# Side-chain swaps in a nanobody against Peptidase M15A

A loop cysteine, flanked by a proline and a second cysteine, marked the site on bacterial Peptidase M15A where this nanobody was modelled. The site also took in a helical patch bearing two histidines. All structures and effects here were computed, with each verdict resting on a predicted interface and none on an experiment.

Target sequence: MKYFELHEFRCPCCGRADMQSPFLTQLDQAREWAGVAFHINSGFRCAHHNRAVGGKPGSSHTLGLAVDLKAIESGSRFHMIRGLLQAGFKRIGVDVKRGFLHVDADASKPQQVMWGY

Starting nanobody: QVQLAESGGGLVQAGGSLRLSCAASGRTSSLYFMGWFRQAPGKERDFVAGIFIKDGVTYYADSVKGRFTITRDNYKNTLYLQMDSLKPEDTAVYYCKGLRPDRSTGRVLEVWGQGTLVTVSS

This is the structural model for those sequences.
Amino acid sequence: MKYFELHEFRCPCCGRADMQSPFLTQLDQAREWAGVAFHINSGFRCAHHNRAVGGKPGSSHTLGLAVDLKAIESGSRFHMIRGLLQAGFKRIGVDVKRGFLHVDADASKPQQVMWGY
Amino acid sequence: QVQLAESGGGLVQAGGSLRLSCAASGRTSSLYFMGWFRQAPGKERDFVAGIFIKDGVTYYADSVKGRFTITRDNYKNTLYLQMDSLKPEDTAVYYCKGLRPDRSTGRVLEVWGQGTLVTVSS
Repeated sequence: MKYFELHEFRCPCCGRADMQSPFLTQLDQAREWAGVAFHINSGFRCAHHNRAVGGKPGSSHTLGLAVDLKAIESGSRFHMIRGLLQAGFKRIGVDVKRGFLHVDADASKPQQVMWGY
Repeated sequence: QVQLAESGGGLVQAGGSLRLSCAASGRTSSLYFMGWFRQAPGKERDFVAGIFIKDGVTYYADSVKGRFTITRDNYKNTLYLQMDSLKPEDTAVYYCKGLRPDRSTGRVLEVWGQGTLVTVSS
């Protein structure tokens, strides 16, 4: 990876970072297009940690297909979303109030969607 | 907020046993996970064992399965690590870790103790 190290994606309870390689490649490309830094708030979650933090069963984080990115500043958030879309991500969640973006490559879920929290 | 204090480290012969303790104080009801990590000289901190507080489910690193046992006394808010059949490669500083949510941001916050040294001689 050009912009990330695997440890940035570790589950905080166990240290596992079972991320899918195609997802990481796609995220690296999105970072390149965005031209702004991506700070990983959450990457891989083991099943128990996902449940403990209120994640739903089947969360894309448990499959290594999702990240939550810090996105507080409005201009940076715009460029991050542009870069994510340019890299072909089709699922983006936006939480302006808490200042993060969720992005996943989970093909089993509705595609070409963006949602708020 | 939450403070963690480890104790029980020391020097022990290979094949011996030690029990580490981690006392949690402060707003301990916010913790949803506690665990042990260790750092050998020149290496990064590695996961050893963890317990989820609500359901009591435990996890172990492969290198310690069958030799180490994690337990928690909910009444005393104390985490224990029983280390049996110790090997020289278990030599490390052992750290207690807790996880809690940050209410204002929804992020996970990590809390660490100061560490306790375990030395296993051959």

Residues were numbered sequentially along each chain, without an antibody numbering scheme.

That cysteine, the target's C13, lay against the nanobody's F33, F52 and L99. The nanobody's Y32, F52, V57 and Y59 met the target's helical patch of H48, H49, A52 and V53. From CDR3, K97 hydrogen-bonded to the backbone of target P12, and R107 to target N41. In the framework, F47 touched target C14 and E44 formed a salt bridge with target R10.

Every swap was made in the nanobody and compared with the current lead, initially the starting sequence.

## Design 1: Y32M

Y32M had a strongly negative predicted effect. The CDR1 tyrosine had hydrogen-bonded to target H49 while resting against H49, A52 and V53. With methionine, the nanobody could not be placed reliably. A flexible chain with neither ring nor hydroxyl was probably a poor substitute on this partly polar patch.

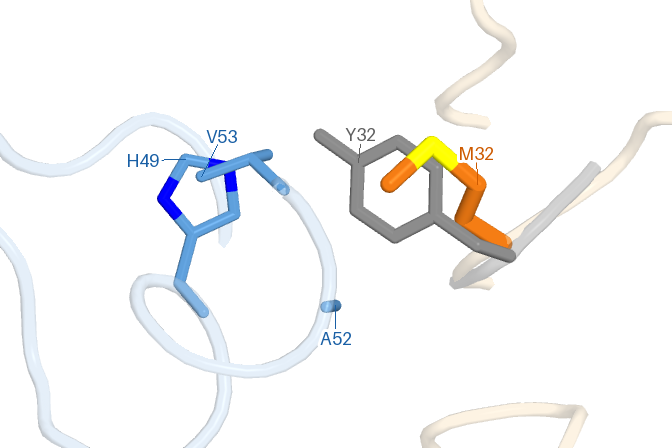
Y32M, overlaid on the earlier pose, beside target H49, A52 and V53, with the old side chain gray, the new one orange and target residues blue. Only one of the repeated predictions is pictured each time, with dashes for its possible hydrogen bonds; some don't hold up in repeat predictions, and the text doesn't count them.

## Design 2: F52E

For F52E, in CDR2, the predicted effect was also large and negative. Phenylalanine had spanned the target's loop and helix, touching C13, H48, H49 and A52, whereas the glutamate design had no dependable pose. Burying a carboxylate is costly without good polar partners, which may explain why it could not replace the ring.

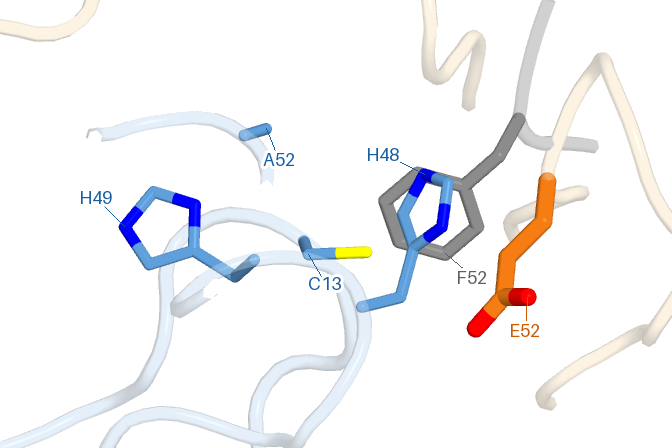
F52E with target C13, H48, H49 and A52.

## Design 3: F33L and K97H

Together, F33L and K97H gave a sharply negative predicted effect. F33 in CDR1 had lain against target C13, and K97 in CDR3 had donated a hydrogen bond to the P12 backbone. The double swap left the placement uncertain. Leucine lacks the flat ring and histidine lacks lysine's reach, but their contributions could not be separated.

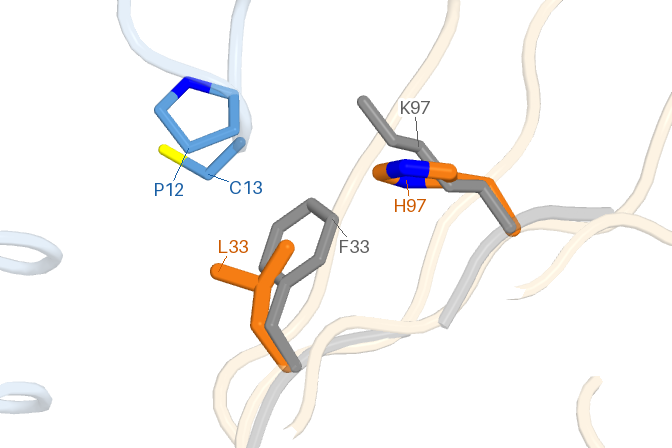
F33L and K97H, overlaid on the earlier pose, near target P12 and C13.

## Design 4: F33Y

The predicted effect of F33Y was positive. Tyrosine kept the ring's contact with target C13 and added a hydrogen bond to that residue's backbone. The hydroxyl apparently found a polar partner without disturbing the existing fit. This design became the current lead.

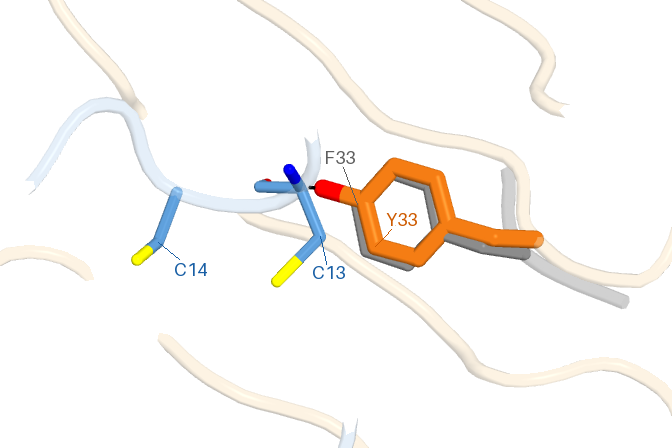
F33Y beside target C13 and C14.

## Design 5: Y33W

Y33W produced a large negative effect in the prediction. Tryptophan still touched target C13, but the backbone hydrogen bond was gone. Since phenylalanine had managed without that bond, the bulk or shape of the indole was probably part of the problem. The current lead kept Y33.

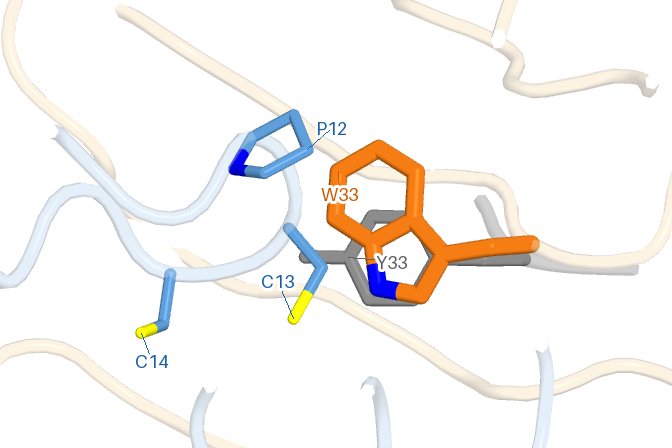
Y33W with target P12, C13 and C14.

## Design 6: Y32F

With Y32F, the predicted effect was heavily negative. The swap removed only the hydroxyl from a residue that had touched target H49, A52 and V53, yet no trustworthy pose remained. This suggested that the hydrogen bond to H49 was central to the tyrosine's role, consistent with the methionine result.

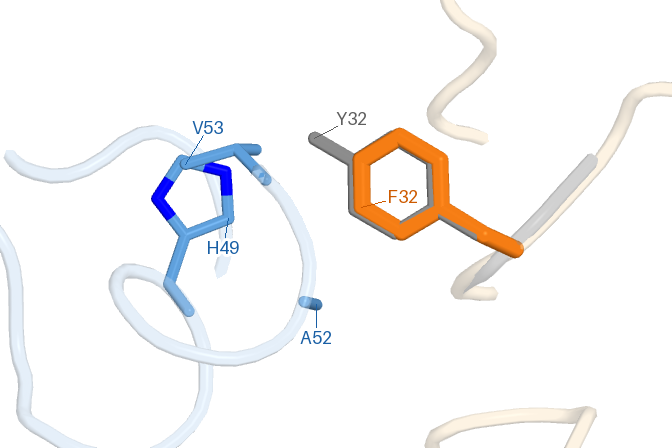
Y32F, overlaid on the earlier pose, near target H49, A52 and V53.

## Design 7: K97S

K97S had a negative predicted effect. Lysine's hydrogen bond to the target P12 backbone disappeared, and serine, probably too short to reach, made no lasting contact. The salt bridge to target R10 also passed from the nanobody's E44 to its E110, an exchange that did not make up the loss.

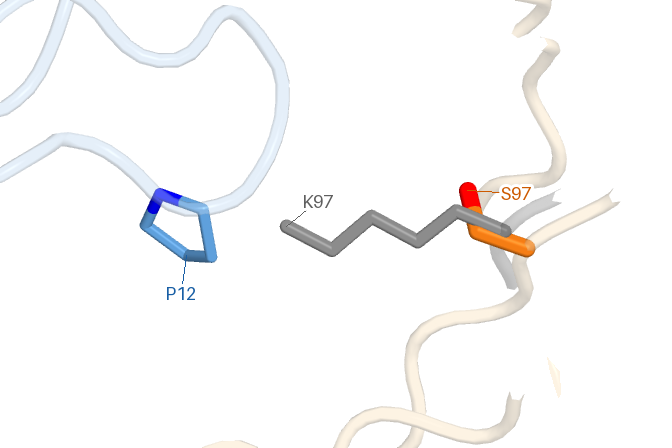
K97S near target P12.

## Design 8: L99R

The prediction for L99R was strongly negative. This CDR3 leucine had nestled against target P12 and C13, and with arginine the model found no convincing arrangement. A long, charged side chain was presumably ill suited to the nonpolar surface of proline and cysteine.

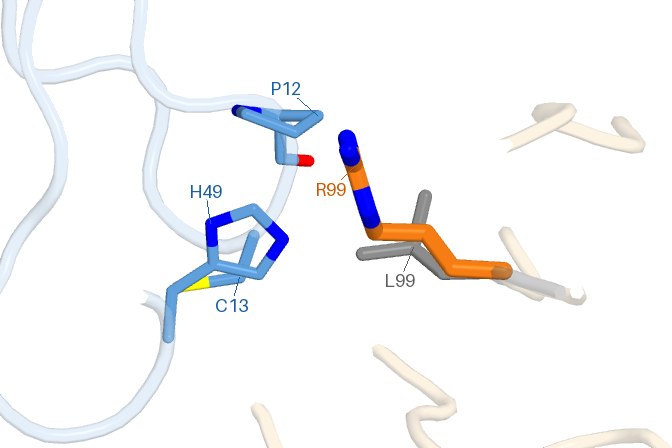
L99R, overlaid on the earlier pose, with target P12, C13 and H49.

## Design 9: Y33S

Y33S brought a large negative predicted effect. Tyrosine had both covered target C13 and bonded to its backbone, while serine left the pose unresolved. Serine also carries a hydroxyl, but it likely could not hold that group far enough out or replace the ring's surface.

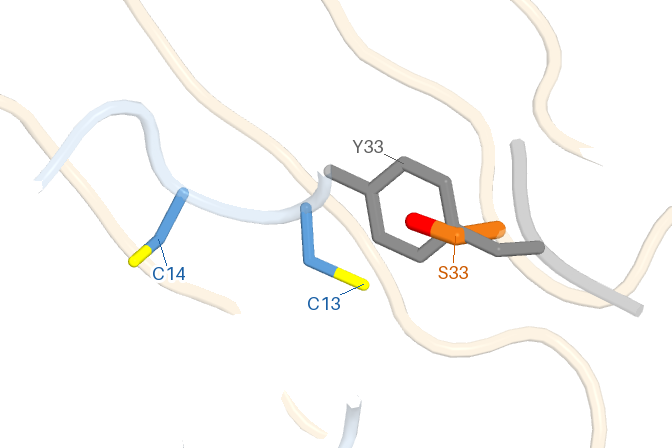
Y33S beside target C13 and C14.

## Design 10: Y59F

Y59F, in CDR2, had a positive predicted effect. Tyrosine had leaned on target H48 and hydrogen-bonded to it, whereas phenylalanine only grazed it. The contacts did not explain the gain, though they showed that this hydrogen bond was dispensable in the model. The current lead now carried F33Y and Y59F.

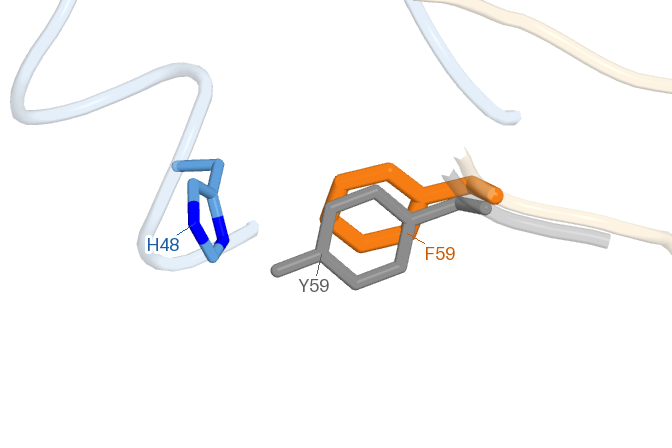
Y59F near target H48.

## Design 11: Y33Q

For Y33Q, the computed effect was steeply negative. In place of tyrosine's close fit and backbone bond at target C13, there was no reliable pose. Glutamine can donate hydrogen bonds, but its flexible, polar chain probably could not reproduce the ring's fit.

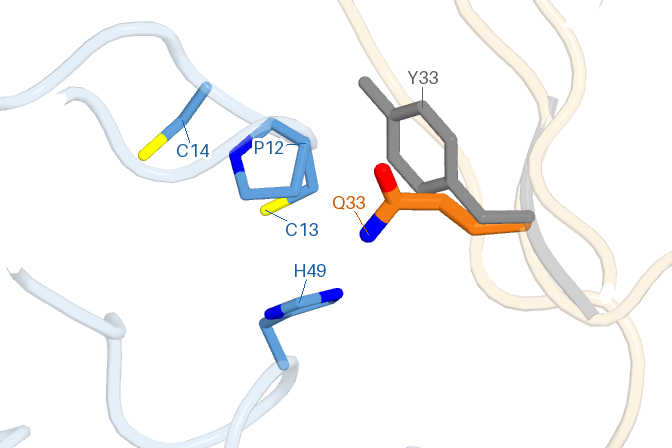
Y33Q, overlaid on the earlier pose, with target P12, C13, C14 and H49.

## Design 12: Y33E

The predicted effect of Y33E was likewise large and negative. The swap removed the tyrosine that had engaged target C13, and the nanobody's position became uncertain. Charged glutamate cannot donate a hydrogen bond to a backbone carbonyl, and it may have been costly to bury beside the cysteine.

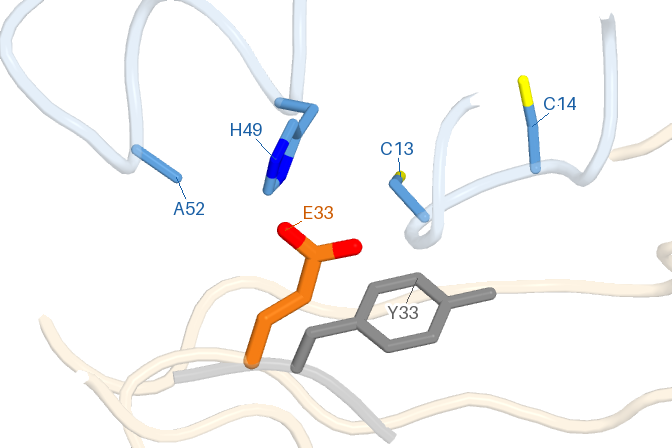
Y33E with target C13, C14, H49 and A52.

## Design 13: Y32T

Y32T was predicted to have a strongly negative effect. Threonine offered a hydroxyl on a much shorter side chain than the tyrosine that had reached target H49, A52 and V53, and no credible pose emerged. Together with methionine and phenylalanine, this suggested that the position needed both the ring and the hydroxyl at its tip.

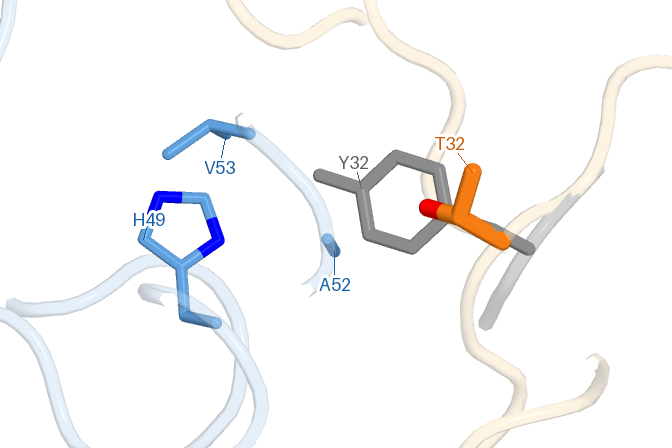
Y32T near target H49, A52 and V53.

## Design 14: F52Y

A large negative predicted effect followed F52Y. Tyrosine retained phenylalanine's contacts with target C13, H48, H49 and A52, and even added a hydrogen bond to the H49 backbone. Meanwhile the nanobody's Y32 lost touch with target V53. The hydroxyl may have nudged the fit out of place, although these changes hardly explained the size of the drop.

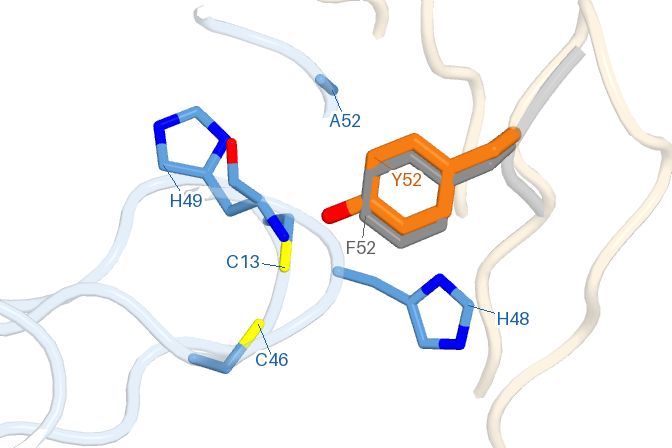
F52Y among target C13, C46, H48, H49 and A52.

## Design 15: Y33P

Y33P gave a markedly negative predicted effect, a large one. Tyrosine's ring and its bond to the target C13 backbone were removed, and the complex could not be modelled with confidence. Proline has little reach and no hydrogen-bond donor, and it may also have strained the CDR1 backbone.

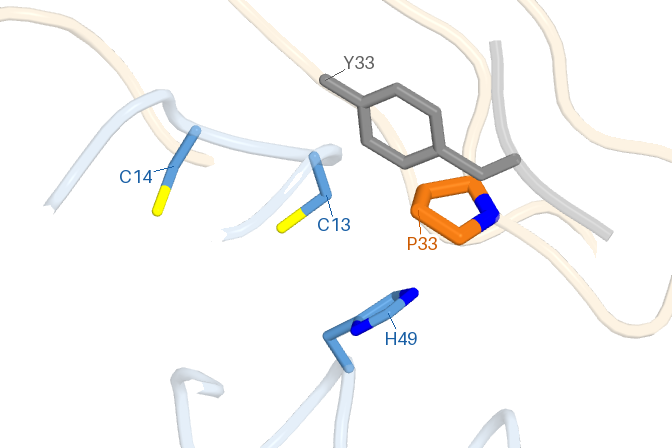
Y33P, overlaid on the earlier pose, beside target C13, C14 and H49.

## Design 16: R107I

The predicted effect was positive for R107I, in CDR3. In the current lead, arginine touched target N41 but no longer made the hydrogen bond seen at the start. Isoleucine kept the contact. A compact, uncharged side chain may have sat more comfortably near the target's positively charged K70 and R98, though the contacts alone did not establish this. R107I joined the current lead.

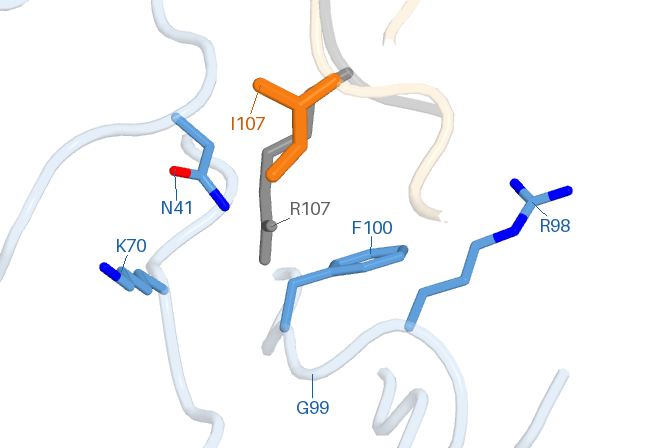
R107I with target N41, K70, R98, G99 and F100.

## Design 17: P101Y and G106A

P101Y and G106A, both in CDR3, had a positive predicted effect as a pair. Neither original residue had touched the target consistently. Y101 now met target V53 and A106 met target R98 and F100, while the nanobody's E110 lost a contact with target P12. The added ring and methyl group plausibly widened the nonpolar interface, but neither could be credited alone. Both were carried forward.

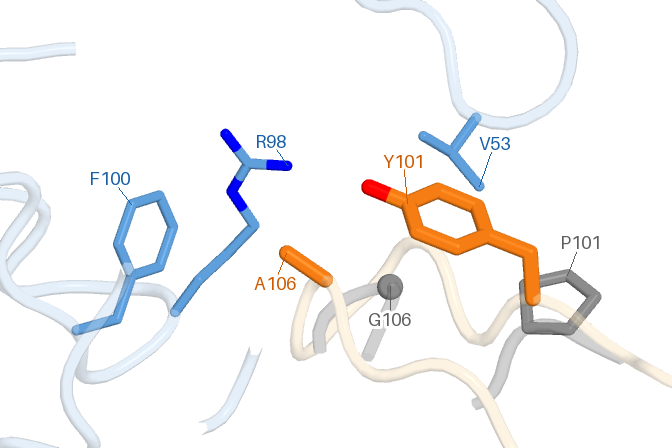
P101Y and G106A with target V53, R98 and F100.

## Design 18: Y33V

Y33V had a negative predicted effect. Valine made no backbone hydrogen bond and only brushed target C13, and the nanobody's F52 also lost contact with that cysteine. The ring at position 33 thus seemed to help its neighbor stay seated. Why valine cost less than the other replacements for Y33 was unclear. The swap was dropped.

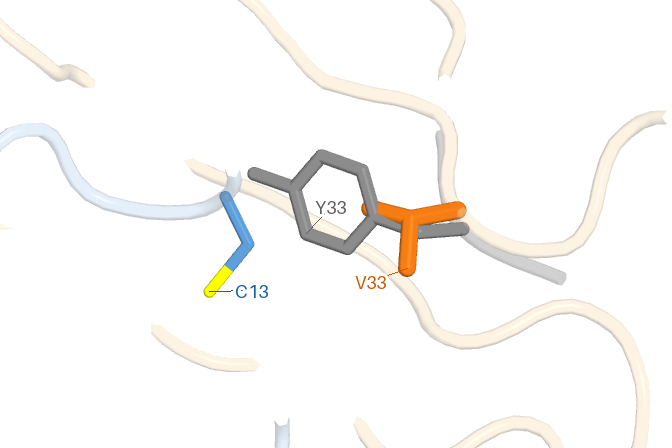
Y33V beside target C13.

## The final nanobody

Design 17 was the best overall, carrying F33Y, Y59F, P101Y, G106A and R107I. Its predicted interface was confident and far better than the starting one.

Final sequence: QVQLAESGGGLVQAGGSLRLSCAASGRTSSLYYMGWFRQAPGKERDFVAGIFIKDGVTFYADSVKGRFTITRDNYKNTLYLQMDSLKPEDTAVYYCKGLRYDRSTAIVLEVWGQGTLVTVSS

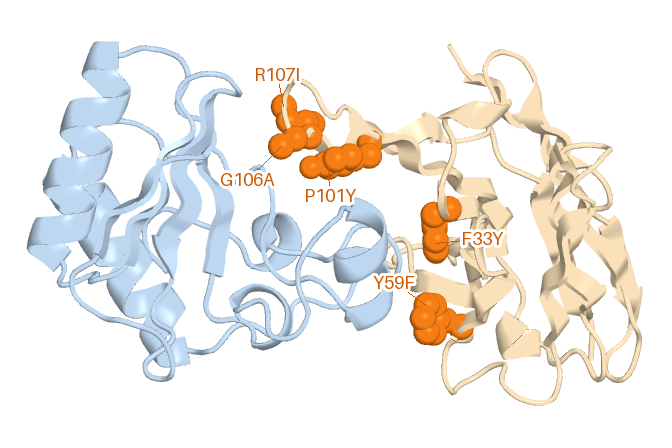
The whole final complex, with the target pale blue, the nanobody pale orange and side chains that differ from the start shown as orange spheres.

## What the target wanted from a binder

The predictions favored close coverage of the target's P12–C14 loop and helical patch. At nanobody position 33, they preferred tyrosine, which lay against C13 and bonded to its backbone. Phenylalanine was workable, while larger, smaller and flexible polar replacements all fared worse than tyrosine. Position 32 called for tyrosine to reach target H49, and position 52 for phenylalanine between loop and helix. Nonpolar L99 suited target P12 and C13, and the long K97 supplied a hydrogen bond to the P12 backbone.

Around that core, the predictions favored phenylalanine at 59, isoleucine at 107 beside target N41, and the pairing of Y101 and A106 against target V53, R98 and F100. The final model also held salt bridges from the nanobody's E44 to target R10 and from its D55 to target R51, although neither position was varied.

The swaps to avoid were those that put charge against the cysteine loop at 33, 52 or 99, shortened K97, or replaced the rings at 32, 33 and 52 with non-aromatic side chains. Hydroxyls had to be judged position by position: the predictions favored one at 32 and 33 and disfavored one at 52 and 59, even though it formed a hydrogen bond in each place.